# Reading a nanobody interface, one replacement at a time

The target is a DUF6593 domain-containing protein from an unclassified Peniophora fungus, and the chain used here may be only one domain of it. The binder is a nanobody, a single antibody domain that reaches its target mostly through three loops, CDR1, CDR2 and CDR3. Every structure and every binding effect described here is calculated; none has been measured in a laboratory.

Target sequence: MELHFMSEDILNTIARDHHGKPVYRIATSSALIPINRTTTISRFEPCTHEDEKLDEATKTALEGDEGDTDLAGYDEHVVAQIVWHGMKQSVFKFAGLEILLKVDEYLPPTSVMKRRRTLNASSGDAYQWAFDERHCWLEEAASRPSGKGVVVAKFHQSVAGLKQNCKHSRLDIDRSLLPILDEVLVSFVWCERRRTERELKSTLGSLSQHL

Starting nanobody: QVQLVESGGGLVQAGGSLRLSCAVSGRTDSIKSVGWFRQAPGKEREFVAGIFVKNGFSYVADSAKGRFTISRDNAKNSVYLQMDSLKPEDTALYYCAALEEPGLFGLSNPEKYDYWGQGTQVTVSS

Modelled complex:
């Protein structure tokens, strides 16, 4: 499965599949709660109810507003929220889980540098997010003989001036992850934001050391 | 078909401990999660704790955090709720429930669970 992100800002975008169907909304408000930004992640579900069908005149009116006509056929459900803290751990709230989770509780680090995070999926399988300054990917945690896991998801950044699918960033996701897609996406958003923060700090540190 | 049988309930003094057991039988390989719920008289059913049976990763409701522990024994197809420092407010009928679908969404939502036990009464006297 491919999730294509329609905006460069991963915290404010719509993720669409390779057919262009909306799958997720990722939206970050300025903090209505005093000091911290909140990212809300929602999933789109197709409307399947026949008694919610619009008559022909109403459909014609909606088609005249071309900006959002492809969203009109979908219900939207919040799946998670991420509360970003500057000096404290990020906090996760999942819909249908009445518990707040600190990031080290949800995605325990496996190294001192915290560049690897365990995802203990609700399927009972374990995975590991890994990132460096430029890359973010998900491995199976059960790969023991080589010391490296099989890559099951990978983020491809957009590149300015390139054509085709290079205009939009995308997350490539193995089919085996479809039953836990919400968990993969929510954990990805946090990991990619963390990667971007480290990329910025590395850039600033390099500039400050030039004399 | 999956069947769930709770045991270990009873009467206990405030500050005491109980261990509840949930025996899972039938097609146990289809179960991804087991949850404990409770219902006090005149109240809605509430989530207490849940566990992913394959990896043992678990979550405990804030009202029970630090006092209750959920664990599993996959060899016995059983899930346990260790309840310590019991309070009169913990008095309820306790249910275990099983969920076939993976997902953190719905772990604390009783409407998402496929199978339910009959419940075991816990009574905490002051």

Residues are counted straight along each chain, not by an antibody numbering scheme.

The target's site is a mostly greasy surface with polar edges. One side is the stretch from Phe94 to Leu101, a strand end running into a loop, with Glu105 and Tyr106 on the helix that follows. The other is Asn120 to Asp125, two strand segments joined by a turn at Ser122 and Ser123. Asp182 and Glu183 add negative charge nearby.

In the starting model, the binder's CDR2 lies over the 120 to 125 segment and reaches Leu97 and Leu101, while its CDR3 runs along Phe94 to Glu98. Each variant below is compared with the baseline, meaning the best design so far.

## Asn55 to Arg, Phe57 to Leu, Gly106 to Tyr

Would swapping the baseline for this triple variant improve our hit against the target?

Prediction: No, a setback, and a large one. The baseline stays. In CDR2, the binder's Asn55 side chain hydrogen-bonds to the backbone of the target's Ala121 and Gly124, and Phe57 rests on Asn120. Gly106, in CDR3, only grazes Ala95 and Gly96. The variant has no reliable modelled placement, so its new contacts are unknown. Arg is much larger than Asn and may not fit the same spot, but the three replacements cannot be separated.

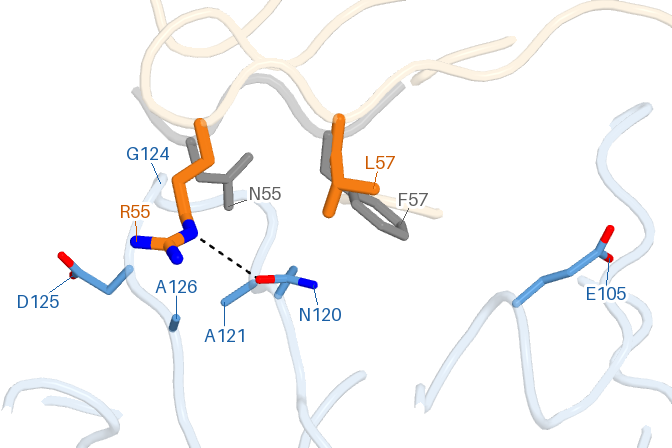
Binder replacements Asn55 to Arg and Phe57 to Leu near target residues Asn120, Ala121, Gly124 and Asp125, with old side chains gray, new ones orange and the target blue. The close-ups each come from a single predicted structure, whose polar contacts are dashed; the text counts only contacts that most of the models share.

## Pro102 to Gly

Can Pro102 to Gly be regarded as beneficial for engagement of the target?

Prediction: No, it is detrimental, by a wide margin, and Pro102 stays. This CDR3 proline sits against the target's Ser122 and Ser123. Glycine has no side chain to fill that space and makes the loop more flexible, which probably hurts. The model finds no dependable position for the variant, so the loss cannot be traced contact by contact.

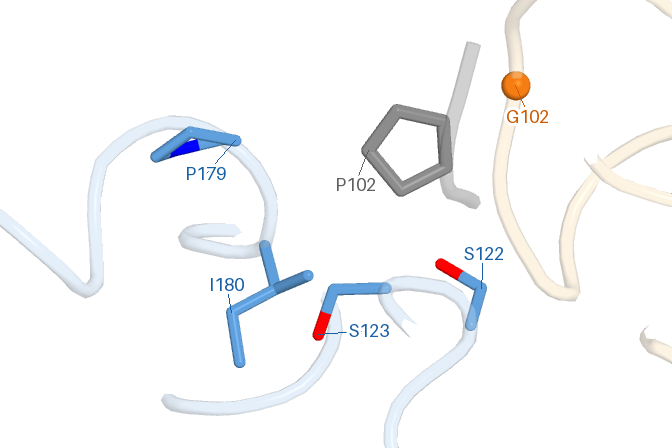
Binder replacement Pro102 to Gly beside target residues Ser122, Ser123, Pro179 and Ile180.

## Phe52 to Gln, Tyr59 to Lys

After this pair of replacements, does predicted binding to the target go down?

Prediction: Yes, it goes down, and far. Neither replacement is kept. Both positions are in CDR2: Phe52 covers the target's Ala121 and Ser122, and Tyr59 lies on Leu97 and Leu101. The pair trades two aromatic rings for a polar and a charged chain, a likely poor match for the leucines at least. The variant's pose is too uncertain to show which change matters more.

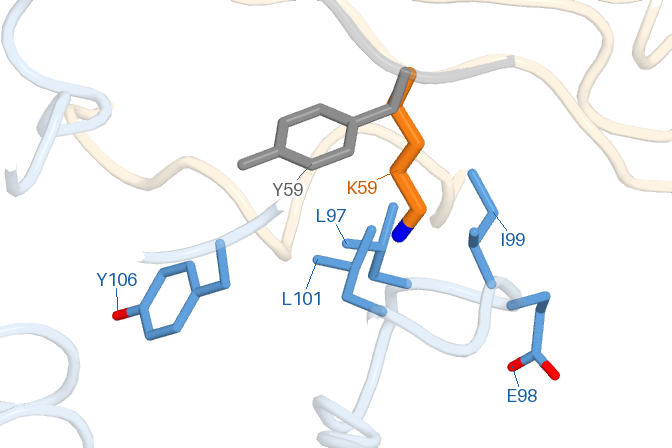
Binder replacement Tyr59 to Lys, laid onto the earlier design's pose, near target residues Leu97, Ile99, Leu101 and Tyr106.

## Leu99 to Gly, Glu101 to Gln, Phe105 to Pro

Would this CDR3 triple variant be a better hit than the baseline?

Prediction: No, a setback, again a large one, so the baseline is unchanged. Of the three original residues, only Phe105 has a steady contact, against the target's Ala95. Leu99 and Glu101 have none, so any effect they have may come through the shape of the loop. With no trustworthy pose for the variant, the contacts do not say which replacement is to blame.

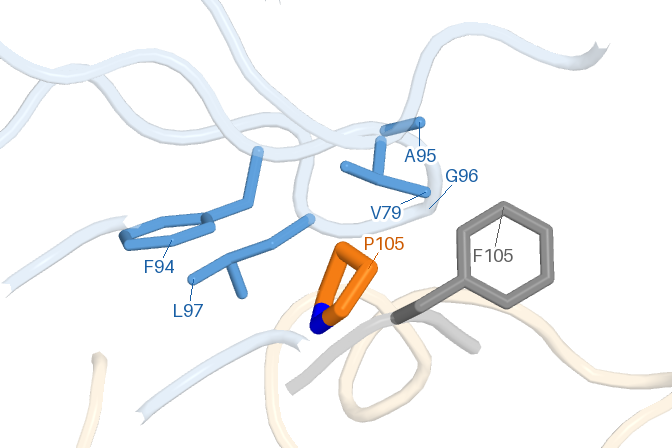
Binder replacement Phe105 to Pro, laid onto the earlier design's pose, near target residues Val79, Phe94, Ala95 and Leu97.

## Ser33 to Arg

Is Ser33 to Arg beneficial for engagement of the target?

Prediction: Yes, it is beneficial, and strongly so. Arg33 joins the baseline. Yet this CDR1 residue only brushes the target's Ser122, both before and after. The changes are elsewhere: Phe52 and Asn55 now also touch Asn120, and Phe57 reaches Tyr106, while Tyr59 loses Leu101 and Leu107 loses Leu97. A small resettling of the binder is possible, but these contacts do not really explain so large a gain.

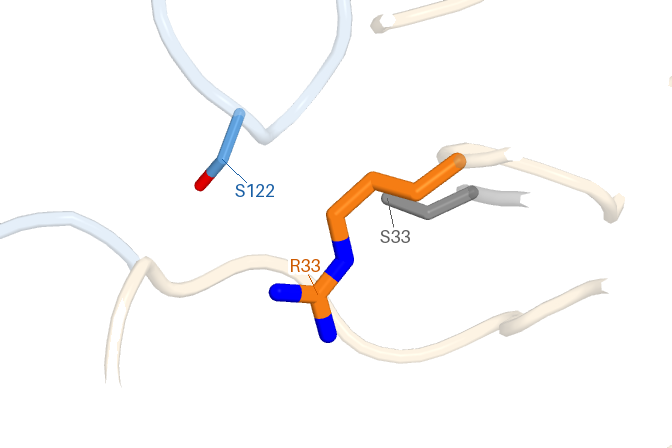
Binder replacement Ser33 to Arg beside target residue Ser122.

## Leu104 to Val, Phe105 to Pro, Asn109 to Asp

With these three CDR3 replacements, does predicted binding to the target go down?

Prediction: No, it goes up instead, a clear gain, and all three are carried forward. Val104 keeps the contacts Leu104 had with the target's Phe94 and Glu183. Pro105 rests on Phe94, where Phe105 rested on Ala95. Residue 109 skims Gly96 in either form. The smaller valine evidently still fits beside Phe94, but the contacts change too little to show where the gain comes from.

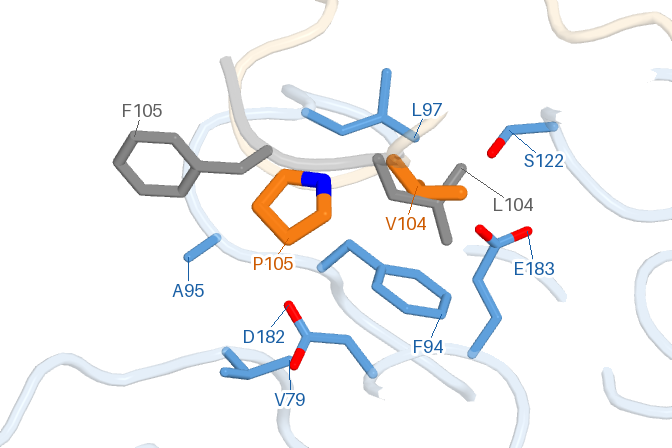
Binder replacements Leu104 to Val and Phe105 to Pro near target residues Phe94, Ala95, Asp182 and Glu183.

## Phe52 to His

Would swapping the baseline for the Phe52 to His variant improve our hit?

Prediction: No, a setback, and a severe one. Phe52 remains. In the baseline it covers the target's Asn120, Ala121 and Ser122. Histidine is also a ring, but a smaller and more polar one, so it probably gives up some of the greasy contact. Here the replacement is alone, so the predicted loss belongs to it, although the variant's own pose is unclear.

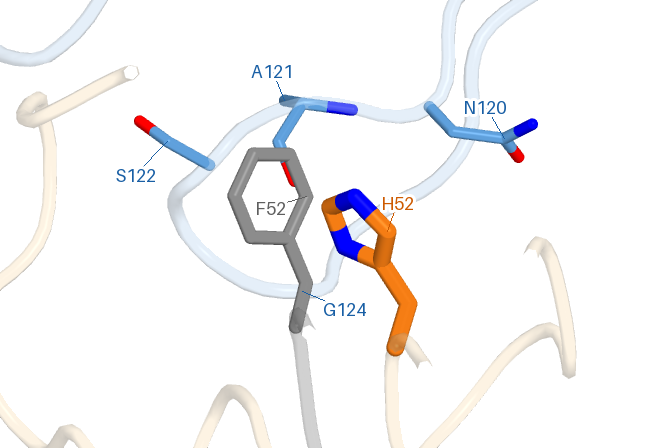
Binder replacement Phe52 to His near target residues Asn120, Ala121, Ser122 and Gly124.

## Asn55 to Val, Tyr59 to Phe

Are these two CDR2 replacements beneficial for engagement of the target?

Prediction: No, they are detrimental together, with a large drop, and neither is adopted. The Asn55 side chain hydrogen-bonds to the backbone of the target's Ala121, Gly124 and Asp125, and Tyr59 sits on Leu97 and Ile99. Valine's side chain cannot form hydrogen bonds, a likely part of the cost. Phenylalanine keeps the ring but drops the hydroxyl, and its share is unknown.

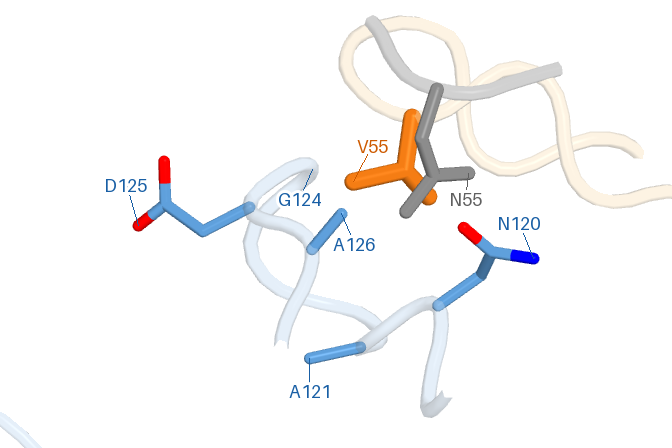
Binder replacement Asn55 to Val, laid onto the earlier design's pose, near target residues Asn120, Ala121, Gly124 and Asp125.

## Arg33 to Ser, Pro105 to Gln

Does predicted binding go down after this pair of replacements?

Prediction: No, it goes up instead, by a clear step, and both are kept. Position 33 returns to its original serine and has no steady contact, where Arg33 had touched the target's Ser122. In CDR3, Pro105 leaves Phe94, while Gln105 lies on Val79 and hydrogen-bonds to Asp182. A polar side chain plausibly suits that acidic neighbor, though the pair was not split to prove it.

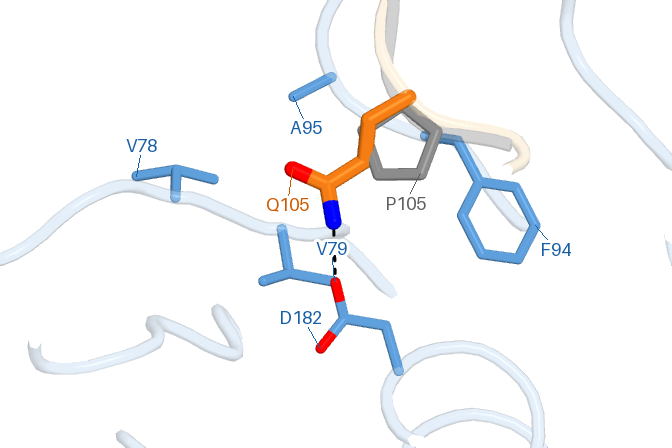
Binder replacement Pro105 to Gln near target residues Val79, Phe94, Ala95 and Asp182.

## Lys32 to Ser, Lys54 to Asn, Pro102 to Gln

Would this triple variant improve on the baseline?

Prediction: No, a setback, and a large one, so all three original residues stay. Lys32, in CDR1, touches the target's Ser123; Lys54, in CDR2, forms a salt bridge with Asp125; Pro102 sits on Ser122 and Ser123. Asparagine carries no charge to pair with Asp125, which may account for some of the loss. The variant has no firm modelled pose, and the shares remain unknown.

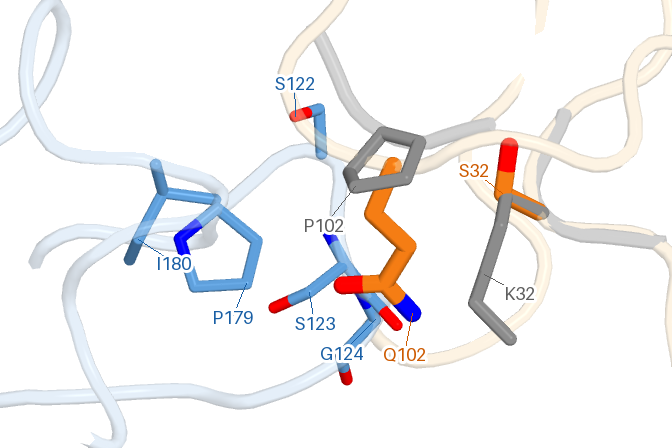
Binder replacements Pro102 to Gln and Lys32 to Ser, laid onto the earlier design's pose, near target residues Ser122, Ser123, Pro179 and Ile180.

## Phe52 to Trp, Gly106 to Ala

Can this pair be regarded as beneficial for engagement of the target?

Prediction: No, it is detrimental, plainly though not drastically. The baseline holds. Trp52 keeps the target's Ser122 but loses Ala121. Ala106 loses the backbone hydrogen bonds Gly106 made with Ala95 and Gly96, and Leu107 and Ser108 lose theirs with Gly96. New touches by Phe57 on Glu105 and Tyr59 on Leu101 do not make up for this. The added bulk at both positions may disturb a close fit.

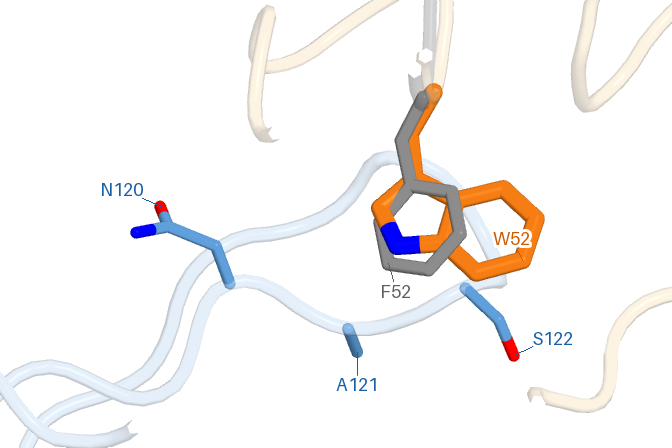
Binder replacement Phe52 to Trp near target residues Asn120, Ala121 and Ser122.

## Tyr59 to Asn

After Tyr59 to Asn, does predicted binding to the target go down?

Prediction: Yes, it goes down, and steeply, so Tyr59 stays. Its ring lies against the target's Leu97 and Ile99 in the baseline. Asparagine is smaller, polar and not aromatic, a probable mismatch for two greasy side chains. This is a single replacement, so the predicted loss is its own, even without a clear pose to inspect.

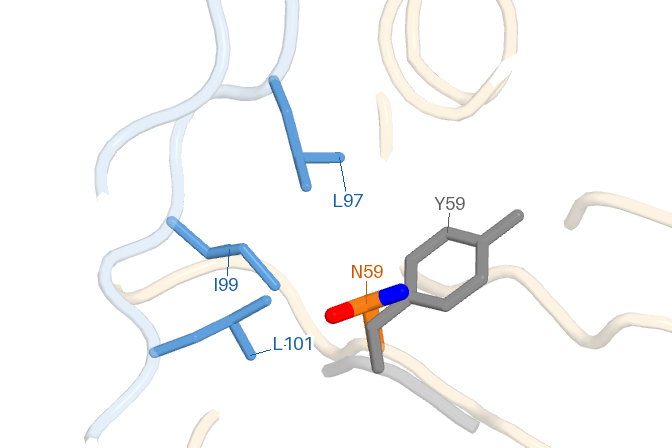
Binder replacement Tyr59 to Asn near target residues Leu97, Ile99 and Leu101.

## Asn55 to Gly, Gln105 to Glu, Gly106 to Ala

Would swapping in this triple variant improve our hit against the target?

Prediction: No, a setback, and a large one. Nothing is carried over. Asn55 would lose the side chain that hydrogen-bonds to the target's Ala121, Gly124 and Asp125 backbone. Gln105 hydrogen-bonds to Asp182, and Gly106 pairs by backbone with Ala95 and Gly96. Glutamate near Asp182 would set two negative charges close together, a likely penalty, but the blame cannot be divided.

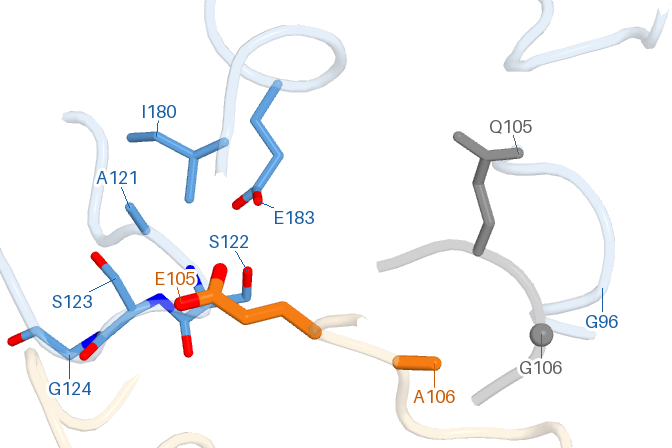
Binder replacements Gln105 to Glu and Gly106 to Ala, laid onto the earlier design's pose, near target residues Gly96, Ser122, Ile180 and Glu183.

## Lys32 to Leu, Phe52 to Ser, Ser108 to Lys

Is this combination, one replacement in each CDR, beneficial for engagement of the target?

Prediction: No, it is detrimental, heavily so, and the baseline remains. Lys32 touches the target's Ser123, and Phe52 covers Ala121 and Ser122. Ser108 lies on Leu97 and Glu98, with hydrogen bonds from its backbone to Gly96 and from its side chain to the backbone of Glu98. Serine at 52 is far smaller than phenylalanine and probably leaves a gap. No single culprit can be named.

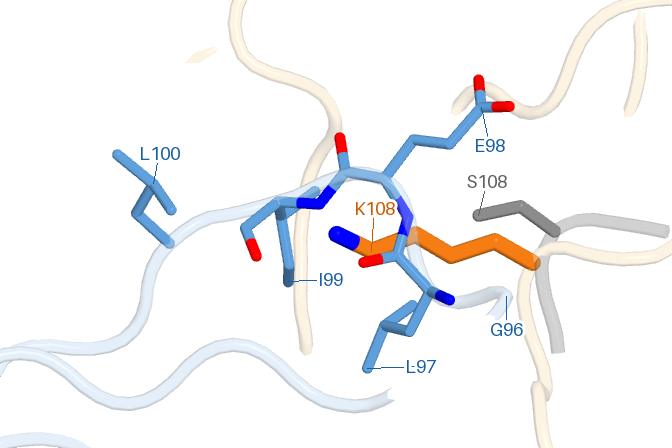
Binder replacement Ser108 to Lys, laid onto the earlier design's pose, near target residues Gly96, Leu97, Glu98 and Ile99.

## Phe57 to Asn

With Phe57 to Asn, does predicted binding go down?

Prediction: Yes, it goes down, by a wide margin, and Phe57 is retained. Phe57 touches the target's Leu101, Tyr106 and Asn120; Asn57 keeps only Asn120. Tyr59 picks up Leu101, but Lys65 loses its hydrogen bond to the backbone of Leu100. The likeliest reason is the loss of a large aromatic side chain beside Leu101 and Tyr106.

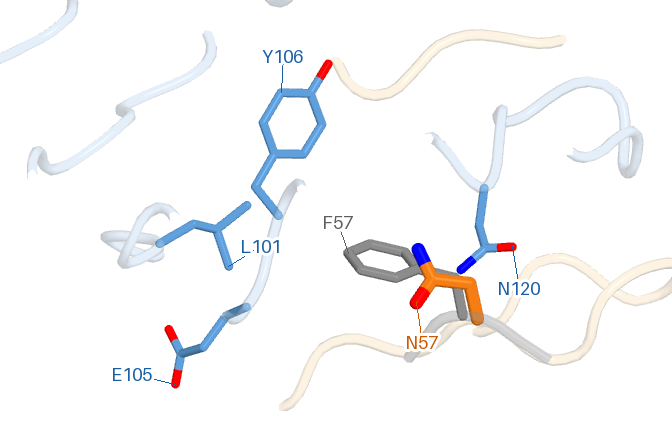
Binder replacement Phe57 to Asn near target residues Leu101, Glu105, Tyr106 and Asn120.

## Asn55 to Gln, Leu107 to Phe

Would this pair make a better hit than the baseline?

Prediction: No, a setback, and a large one, so neither enters the baseline. Asn55 hydrogen-bonds to the target's backbone at Ala121, Gly124 and Asp125. Leu107 pairs with Gly96 through its backbone. Glutamine has the same amide group on a longer chain, which may no longer fit, but the variant lacks a confident pose and the effects stay joined.

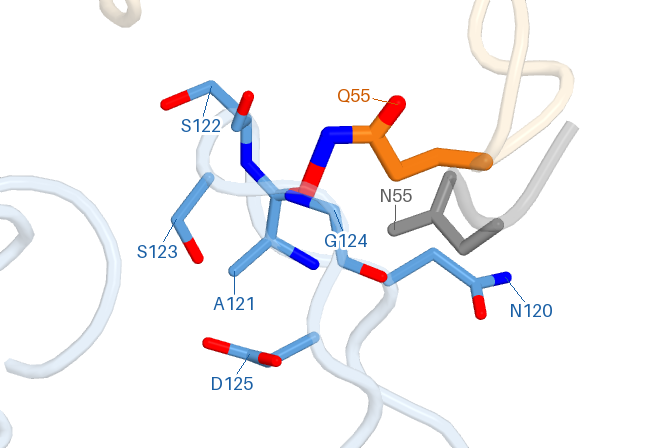
Binder replacement Asn55 to Gln near target residues Asn120, Ala121, Gly124 and Asp125.

## Phe52 to Tyr, Gly103 to Leu

Can these two replacements be regarded as beneficial for engagement of the target?

Prediction: No, they are detrimental, and the drop is large. The baseline stands. Oddly, Tyr52 still covers the target's Ala121 and Ser122, and Leu103 keeps the backbone hydrogen bond to Ser122. Elsewhere, Lys32 loses Ser123 and Phe57 loses Tyr106, while Tyr59 gains Leu101. With gains and losses so mixed, the contacts do not explain the size of the drop.

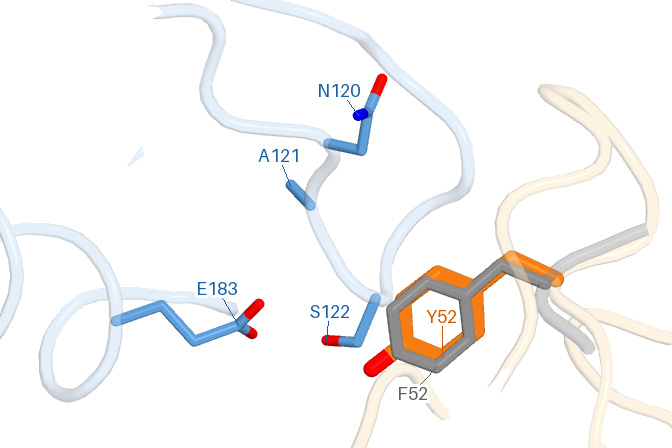
Binder replacement Phe52 to Tyr near target residues Asn120, Ala121, Ser122 and Glu183.

## Gly103 to Pro

After Gly103 to Pro, is predicted binding to the target going down?

Prediction: Yes, it goes down, and sharply, so Gly103 stays. Its backbone hydrogen bond to the target's Ser122 disappears, and Pro103 only grazes Ser122 and Glu183. Val104 gains a backbone hydrogen bond to Glu183, which does not rescue the variant. Proline's rigid ring probably does not suit the loop here.

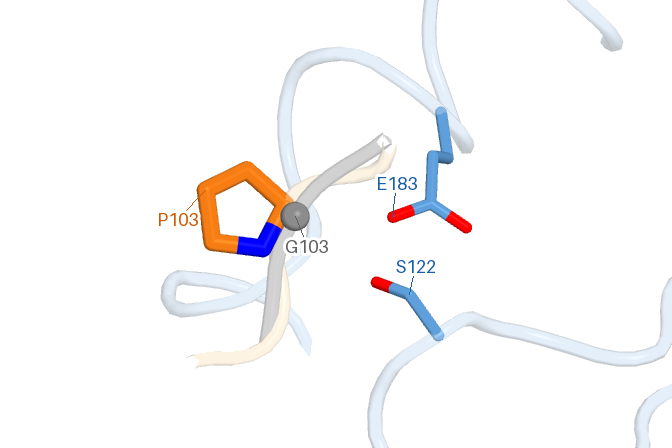
Binder replacement Gly103 to Pro near target residues Ser122 and Glu183.

## The best design

The best design overall is the variant that introduced Gln105 and restored Ser33. It differs from the start at three CDR3 positions, Val104, Gln105 and Asp109, and is predicted to bind far better than the starting design.

Final nanobody: QVQLVESGGGLVQAGGSLRLSCAVSGRTDSIKSVGWFRQAPGKEREFVAGIFVKNGFSYVADSAKGRFTISRDNAKNSVYLQMDSLKPEDTALYYCAALEEPGVQGLSDPEKYDYWGQGTQVTVSS

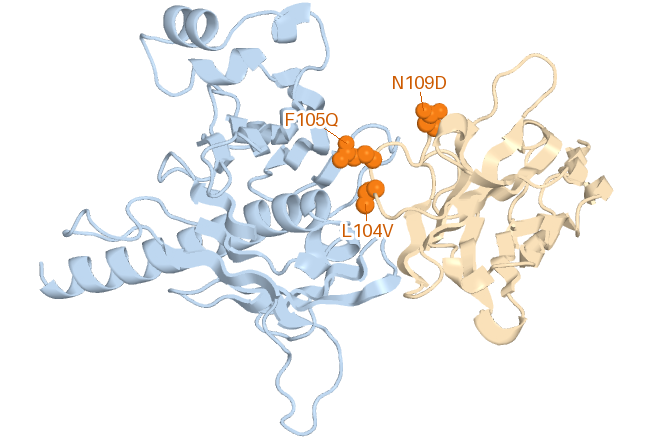
The whole final complex, with the target pale blue, the binder pale orange and the side chains that differ from the start shown as orange spheres.

## What this target wants from a binder

The predictions favor an aromatic CDR2. Phe52 over Ala121 and Ser122, Phe57 by Leu101 and Tyr106, and Tyr59 on Leu97 and Ile99 each lost badly when replaced alone by a smaller, more polar residue. Other aromatics at 52 and 59 did no better, but were tried only in company.

Between these rings, position 55 seems to need a compact side chain that can hydrogen-bond to the target's backbone. Arg, Val, Gly and Gln all appeared in losing variants, though never alone. Lys54 is best left positive to face Asp125, with the same caution.

In CDR3, Pro102 and Gly103 look hard to replace beside Ser122: glycine at 102 and proline at 103 each failed alone. Gly106, Leu107 and Ser108 line up with Gly96 through their backbones, and no variant that changed them gained. Position 104 accepts a modest greasy residue against Phe94, and 105 favors a neutral polar one near Asp182. A negative charge at 105 looks unwise, though it was tested only in a group.

Position 33 is a reminder to stay humble: arginine helped at first, yet serine returned in a better design. The predictions favor keeping the aromatic and backbone contacts intact and exploring the CDR3 positions around 104 and 105.